Side-chain swaps in a nanobody against a bacterial MaoC family dehydratase

The target is a bacterial MaoC family dehydratase: MGQSGLDYVKVGEVFKFSKTVGEADVTLFAGLTGDFSDTHINEQYMQEKSSLGTRIAHGALLVGYMSTVSTHSIAHIIHREGLSDFPVSGGYDRIRFLRPTFLGDTVTVSYEVTEVDREAGRSYAKQEVVNQRGELLAVGTHVMRWAGKLHTTGAA

The starting nanobody, numbered sequentially along its chain: EVQLVESGGGLVQAGGSLRLSCAASGFTLSDTKMDWYRQAPGKQRVVVASITSNGVPYYSNSVKGRFTISRDNAKNTVYLQMNSLKPEDTAVYYCAAEEIDLDEAKLIKYWGQGTQVTVSS

Predicted starting complex, target first:
């Protein structure tokens, strides 16, 4: 008889992840995703054609960092013996990109648990991304779902 | 109506200290990022300190170690403790608040009227 991992999730807990966004981060993300927009890869274009004056990171790269901190938020839980379920990301609500992220910026992503819904088997967290000057770059709400172990008996 | 009212400015000798206050009304401070900016004569307005909704402070290199930003959400007030003041800290100091407009995916910035800080040598 296993215990739900959700029992260890506490409203008000805050988890953080920080790193500097470098050339490699943007180039690898572009290569992985196929998003080679001039906005992200063409410094001369951005200097000549944009009011930003330089390349910016993909907004979606920051969602990747949101995923990293969501993994950190359950690290103290996931390896416990006797769990009856396991965590999966259920998605993100209302992601907004509010300021550009420049190459060389150090970003900090926070994950604050705001609600635990035991009946639904979910938790919700407010996520914010800020840069080294405290400027808000992105926001969103993460949904963590705790799924029971499945015994699949169907034909495929 | 959103209002930000700064106080605590004045004249101080180099090496001295001042504490600025910013009283907020018309919104809930606990959900907003707050900033202190300064504008020296003939210069552009620049940020000197910020504090996130979660209370995490950030400082410009020119004031790091000398200034401390804090918030008191019960009083709807943000503070800037300024120590070891230098003549180059002379400026009008502005409080600013930043709200998120989720529907329009943008930030809304509100400004105070400013308070003069003068540091004499």
């Amino acid at each position: 008889m296993g215990q739900s991992g959700l029992d260890y999730v506490k409203v008000g807990e805050v988890f953080k992840f920080s790193k500097t966004v470098g050339e490699a981060d943007v180039t690898l993300f572009a290569g992985l995703t196929g998003d080679f927009s001039d906005t992200h890869i063409n410094e001369q274009y951005m200097q000549e054609k944009s009011s930003l004056g330089t390349r910016i990171a993909h907004g979606a790269l920051l969602v990747g960092y949101m995923s990293t901190v969501s993994t950190h938020s359950i690290a103290h839980i996931i390896h416990r013996e006797g769990l009856s379920d396991f965590p999966v990301s259920g998605g993100y609500d209302r992601i907004r990109f509010l300021r550009p992220t420049f190459l060389g910026d150090t970003v900090t992503v926070s994950y604050e648990v705001t609600e635990v819904d035991r009946e639904a088997g979910r938790s919700y967290a407010k996520q914010e991304v800020v840069n080294q000057r405290g400027e808000l770059l992105a926001v969103g709400t993460h949904v963590m779902r705790w799924a029971g172990k499945l015994h699949t008996t169907g034909a495929a | 109506e959103v209002q930000l009212v700064e106080s605590g400015g004045g004249l101080v000798q180099a090496g001295g200290s001042l504490r600025l206050s910013c009283a907020a009304s018309g919104f809930t401070l606990s959900d907003t990022k707050m900033d202190w900016y300064r504008q020296a004569p003939g210069k552009q307005r620049v940020v000197v300190a910020s504090i996130t909704s979660n209370g995490v402070p950030y400082y410009s290199n020119s004031v790091k170690g000398r200034f401390t930003i804090s918030r008191d959400n019960a009083k709807n007030t943000v503070y800037l403790q300024m120590n070891s003041l230098k003549p180059e800290d002379t400026a009008v100091y502005y409080c600013a608040a930043e709200e998120i407009d989720l529907d329009e995916a943008k930030l809304i910035k509100y400004w105070g009227q400013g308070t003069q800080v003068t540091v004499s040598s």

Every verdict on binding here is computed from predicted structures, and neither the verdicts nor the structures are measured.

Is a design with methionine in place of Tyr58, tryptophan in place of Ile100 and methionine in place of Ala105 predicted to bind more weakly than the starting nanobody, or more strongly? Far more weakly, as modelled. Originally, Tyr58 rests on the target's Gln132, Arg133 and Gly134, Ile100 on its Leu98, Leu136 and Val139, and Ala105 on its Arg96. The variant cannot be placed reliably on the target, so no single swap can be blamed. The starting nanobody remains the template, the best design so far and the one that receives the next swaps.

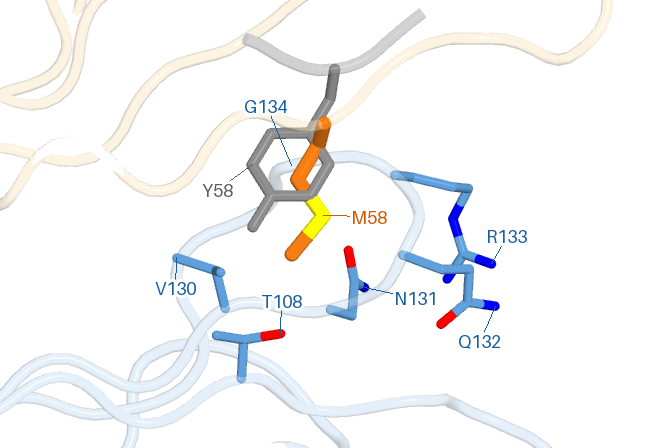
Methionine (orange) in place of Tyr58 (gray), with target residues including Gln132, Arg133 and Gly134 in blue. Only one of the repeated predictions is pictured each time, with dashes for its possible hydrogen bonds; the description keeps to bonds found in a majority of the models.

Is a design with isoleucine in place of Val56, glutamate in place of Leu102 and tyrosine in place of Ile108 a stronger or weaker binder than the template? Weaker, by prediction. Glu102 in CDR3 trades a backbone hydrogen bond to target Arg94 for a salt bridge. Binder position 56 still only grazes the target, and 108 makes no lasting contact. These changes do not clearly explain the decline.

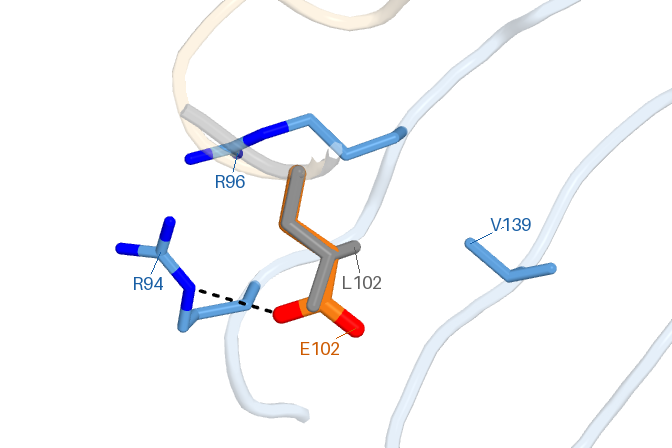
Glutamate in place of Leu102, near target Arg94, Arg96 and Val139.

Is serine in place of Asn54 better, worse or the same for binding? It is predicted to be far better. The asparagine, in CDR2, only brushes the target's strands, whereas serine hydrogen bonds to target Glu112 and Glu128 and adds a backbone bond to Glu128. Binder Thr52 now also bonds to that glutamate, and binder Asp31 pairs with target Lys126. The smaller side chain probably lets the loop settle closer while offering the carboxylates a hydroxyl. This design becomes the template.

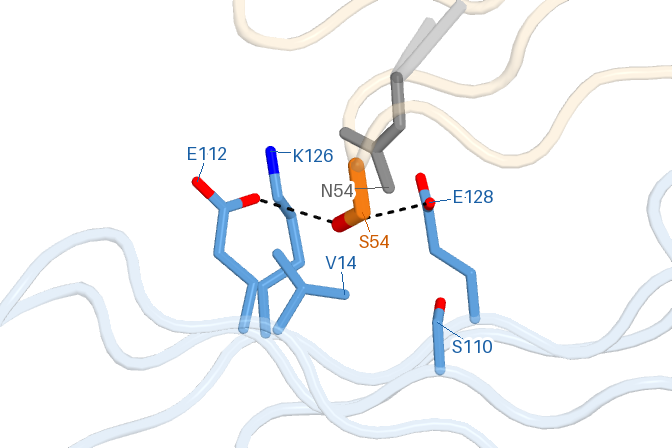
Serine in place of Asn54, near target Glu112, Lys126 and Glu128.

Would aspartate in place of Ser30, asparagine in place of Thr52 and phenylalanine in place of Lys106 weaken predicted binding or strengthen it? Most likely weaken it greatly. Asp30 lacks the serine's backbone bond to target Lys126. Asn52 bonds to target Ser110 as well as Glu128, but binder Ser54 loses its bonds to that glutamate, suggesting that a larger neighbor unsettles the loop. Phe106, like the lysine, hardly reaches target Leu98.

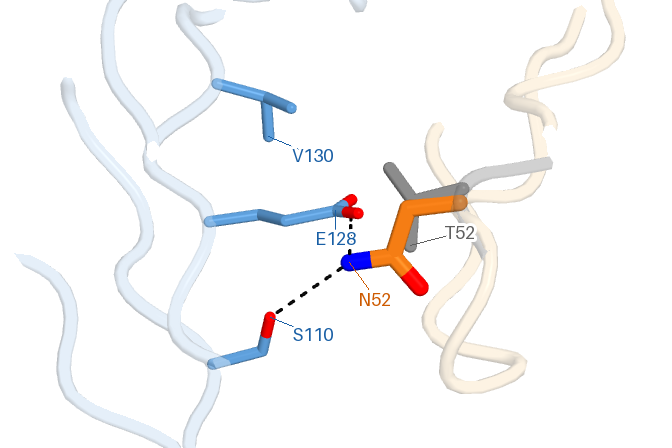
Asparagine in place of Thr52, near target Ser110, Glu128 and Val130.

With alanine in place of Val56, phenylalanine in place of Tyr58 and aspartate in place of Glu98, is the nanobody a stronger or weaker binder than the template? Much weaker, as modelled. Ala56 skims less of the target than valine does, and Phe58 shifts from target Gln132 and Arg133 toward Val130. Asp98 keeps the salt bridge to target Arg99. Binder Ser54 loses its hydrogen bonds to both target glutamates, a plausible cause that cannot be traced to one swap.

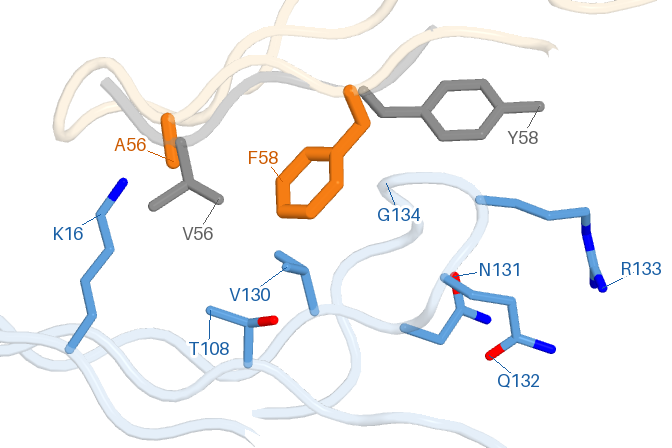
Phenylalanine in place of Tyr58 and alanine in place of Val56, near target Lys16, Val130 and Gly134.

Is a design with phenylalanine in place of Tyr58, glutamate in place of Leu102 and lysine in place of Glu104 better than the template, worse or the same? About the same, by prediction. Here Phe58 keeps the tyrosine's seat on target Gln132, Arg133 and Gly134, so the hydroxyl seems dispensable. Glu102 forms a salt bridge with target Arg94, while binder Ala105 slips off target Arg96. Neither side chain at binder position 104 engages the target. The template stays.

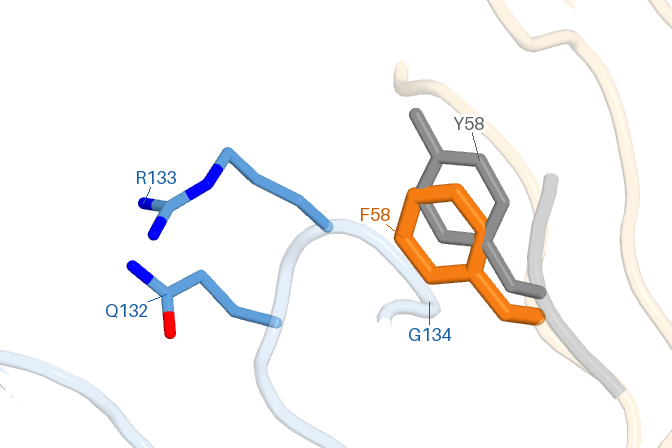
Phenylalanine in place of Tyr58, near target Gln132, Arg133 and Gly134.

Would valine in place of Ile100, aspartate in place of Glu104 and proline in place of Leu107 make binding weaker or stronger? Probably neither, as the two designs are computed to be roughly equal. Val100 gives up target Leu136 but holds Leu98 and Val139, and Pro107 gives up target Leu98 but holds Arg99. Asp104 has no steady partner. CDR3 apparently tolerates a little less hydrophobic bulk here, but the swaps are not kept.

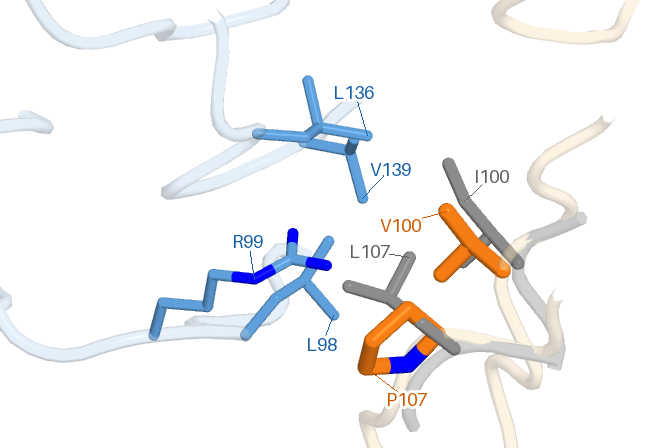
Valine in place of Ile100 and proline in place of Leu107, near target Leu98, Arg99, Leu136 and Val139.

Does arginine in place of Thr52 give a stronger or weaker binder than the template? A far weaker one is predicted. Arginine turns the hydrogen bond with target Glu128 into a salt bridge and reaches Val130 and Gly134. In CDR1, however, Ser30 and Asp31 let go of target Lys126, and binder Lys33 loses its bond to target Gly134 and sits near the like charge of Arg99. The long side chain seems to gain its contacts by displacing the neighboring loop.

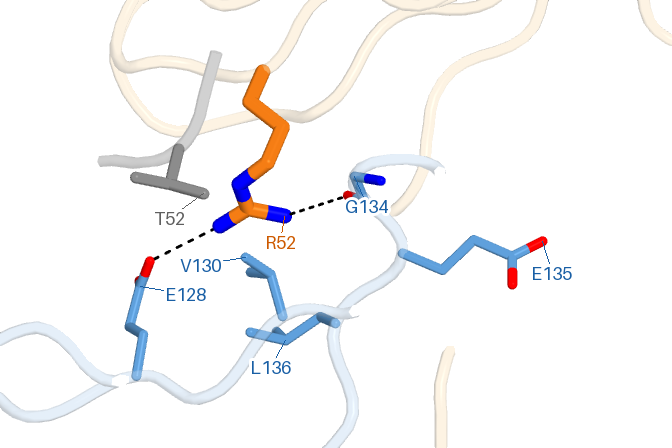
Arginine in place of Thr52, near target Glu128, Val130 and Gly134.

Is binding better, worse or the same with threonine in place of Ser53, glutamate in place of Leu102 and proline in place of Leu107? Far worse, as computed. Thr53 keeps the serine's hydrogen bonds to target Lys126 and Glu128. Glu102 loses the backbone bond to target Arg94, this time with no salt bridge in return. Pro107 leaves target Leu98, and binder Asp31 parts from target Lys126. Each CDR3 swap has appeared in a design on par with the template, so the combination may be at fault.

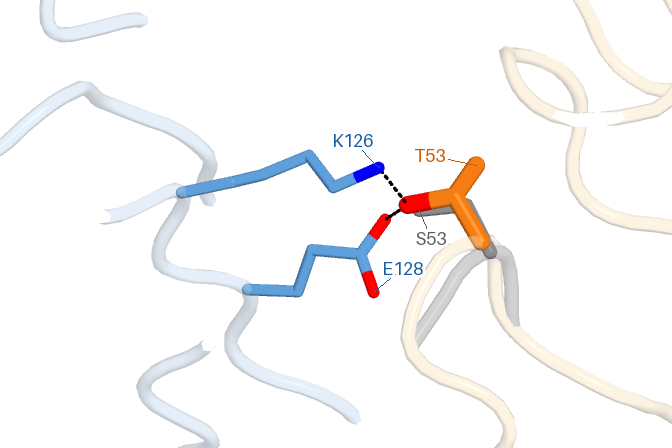
Threonine in place of Ser53, near target Lys126 and Glu128.

Is a design with phenylalanine in place of Leu29, threonine in place of Ser53 and valine in place of Ile100 predicted to bind more weakly than the template, or more strongly? More strongly, as modelled. Thr53 keeps its hydrogen bonds and adds packing and a backbone bond with target Glu128. Binder Ser54 loses a bond to that glutamate but meets target Val14. Val100 again releases target Leu136, and binder position 29 stays out of contact. A snugger CDR2 may be the reason, though no swap is isolated. All three pass into the new template.

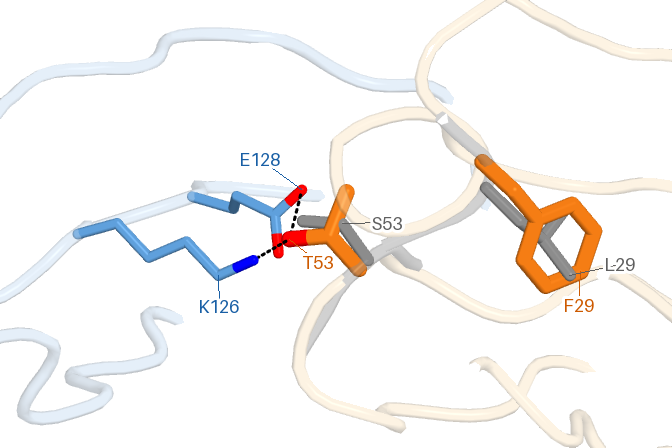
Threonine in place of Ser53 and phenylalanine in place of Leu29, shown with target Lys126 and Glu128.

Is a design with isoleucine in place of Val56, arginine in place of Glu98 and tyrosine in place of Leu107 a stronger or weaker binder? It is expected to be far weaker. In the template, Val56 lies against target Lys16, Glu98 pairs with target Arg99, and Leu107 covers target Leu98 and Arg99. No dependable structure of the new complex emerges, so repulsion between binder Arg98 and target Arg99 is only a reasonable suspicion.

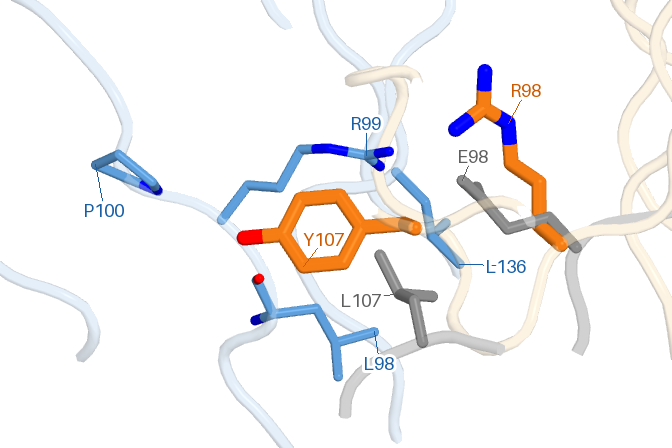
Tyrosine in place of Leu107 and arginine in place of Glu98, overlaid on the template's pose near target Leu98 and Arg99.

With tyrosine in place of both Thr53 and Leu102, and glutamate in place of Asp103, is the design better, worse or the same? Much worse, by prediction. Tyr53 lies against target Lys126 and Glu128 without the threonine's hydrogen bonds, and binder Ser54 loses its bond to target Glu112. Glu103 drops the salt bridge to target Arg94 despite keeping its charge. Tyr102 adds packing on target Arg96 and Val139, apparently too little to offset the polar losses.

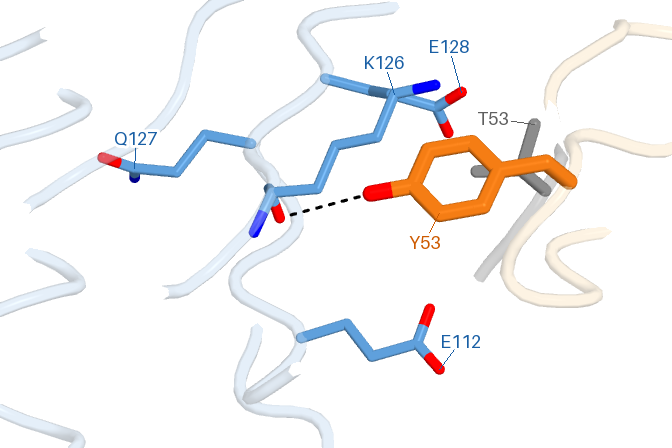
Tyrosine in place of Thr53, near target Glu112, Lys126 and Glu128.

Would histidine in place of Ser30, glycine in place of Ser54 and threonine in place of Lys106 be expected to weaken binding or strengthen it? Most likely weaken it sharply. His30 loses the backbone bond to target Lys126, and Gly54 only skims target Val14, Glu112 and Glu128, all of which the serine engages. Binder position 106 remains marginal. Glycine's missing hydroxyl is a likely contributor, suggesting that small size alone is not enough.

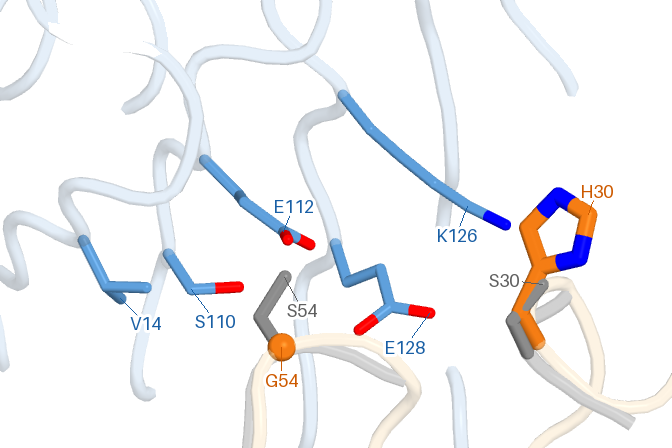
Glycine in place of Ser54 and histidine in place of Ser30, shown with target Glu112, Lys126 and Glu128.

Do tyrosine in place of Ser30, valine in place of Leu102 and aspartate in place of Ala105 give a stronger or weaker binder? A far weaker one, as modelled. Tyr30 keeps the backbone bond to target Lys126, Val102 still holds target Arg94 and Arg96, and Asp105 even adds a salt bridge with target Arg96. The contacts do not account for this result.

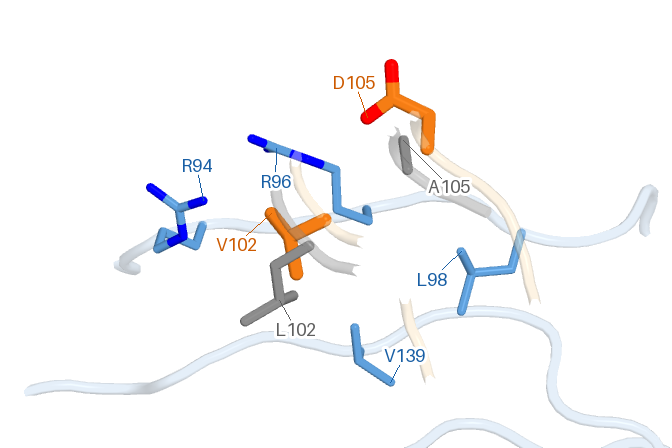
Valine in place of Leu102 and aspartate in place of Ala105, near target Arg94 and Arg96.

Is a design with arginine in place of Thr53 better than the template, worse or the same? It is computed to be worse. Arginine forms a salt bridge with target Glu128, bonds to the backbone of Gln127 and reaches Val139. However, the threonine's side-chain hydrogen bonds disappear, and binder Ser54 comes off target Val14. A short hydroxyl probably suits this spot better, since it can serve both the target's positive Lys126 and its negative Glu128.

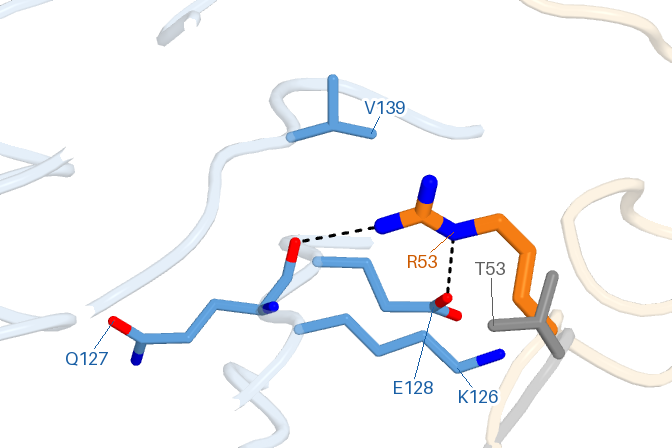
Arginine in place of Thr53, near target Lys126, Gln127, Glu128 and Val139.

Would serine in place of both Asp31 and Thr53, with isoleucine in place of Tyr58, make predicted binding weaker or stronger? Stronger, most likely. Ile58 exchanges target Arg133 for Val130 while keeping Gln132 and Gly134. Binder Lys33, Ser50 and Thr52 gain packing on target Leu136, Gly134 and Val130, respectively. Ser53 keeps the hydroxyl bonds, although backbone bonds from binder positions 30, 53 and 54 are lost, and Ser31, like the aspartate, only grazes target Lys126. Closer packing around the target's Val130 and Gly134 may explain the gain, but the swaps share the credit and all are kept.

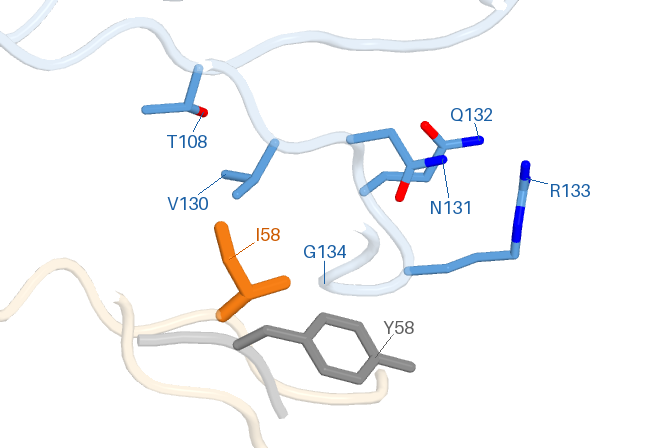
Isoleucine in place of Tyr58, near target Val130, Gln132 and Gly134.

This last design is the best overall and is predicted to bind far better than the start. It differs by Phe29, Ser31, Ser54, Ile58 and Val100: EVQLVESGGGLVQAGGSLRLSCAASGFTFSSTKMDWYRQAPGKQRVVVASITSSGVPIYSNSVKGRFTISRDNAKNTVYLQMNSLKPEDTAVYYCAAEEVDLDEAKLIKYWGQGTQVTVSS

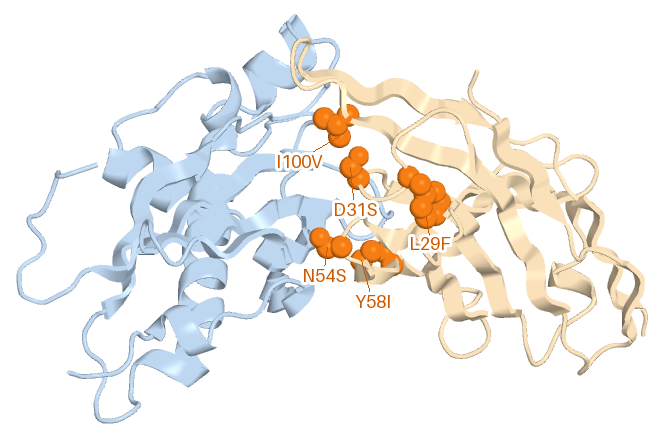
The final complex, with the target pale blue, the binder pale orange and the side chains that differ from the start as orange spheres.

Against this target, the predictions favor short hydroxyl side chains in CDR2, facing the target's Glu112, Lys126 and Glu128: threonine at 52, serine or threonine at 53 and, most clearly, serine at 54. They also favor hydrophobic side chains at binder position 58, with isoleucine against target Val130 and Gly134 in the best design, and at 100, where valine or isoleucine meets target Leu98 and Val139. Every improved design keeps the CDR3 pairings of Glu98 with target Arg99 and Asp103 with target Arg94, along with binder Leu102, Ala105 and Leu107 on the same target loop.

The predictions disfavor arginine at binder position 52 or 53, despite the salt bridge it makes. Tyrosine at 53, glycine at 54, arginine at 98 and tryptophan at 100 also look risky, though each appears only alongside other swaps. On the whole, the predictions favor compact side chains that preserve their neighbors' fit over long ones that add contacts of their own.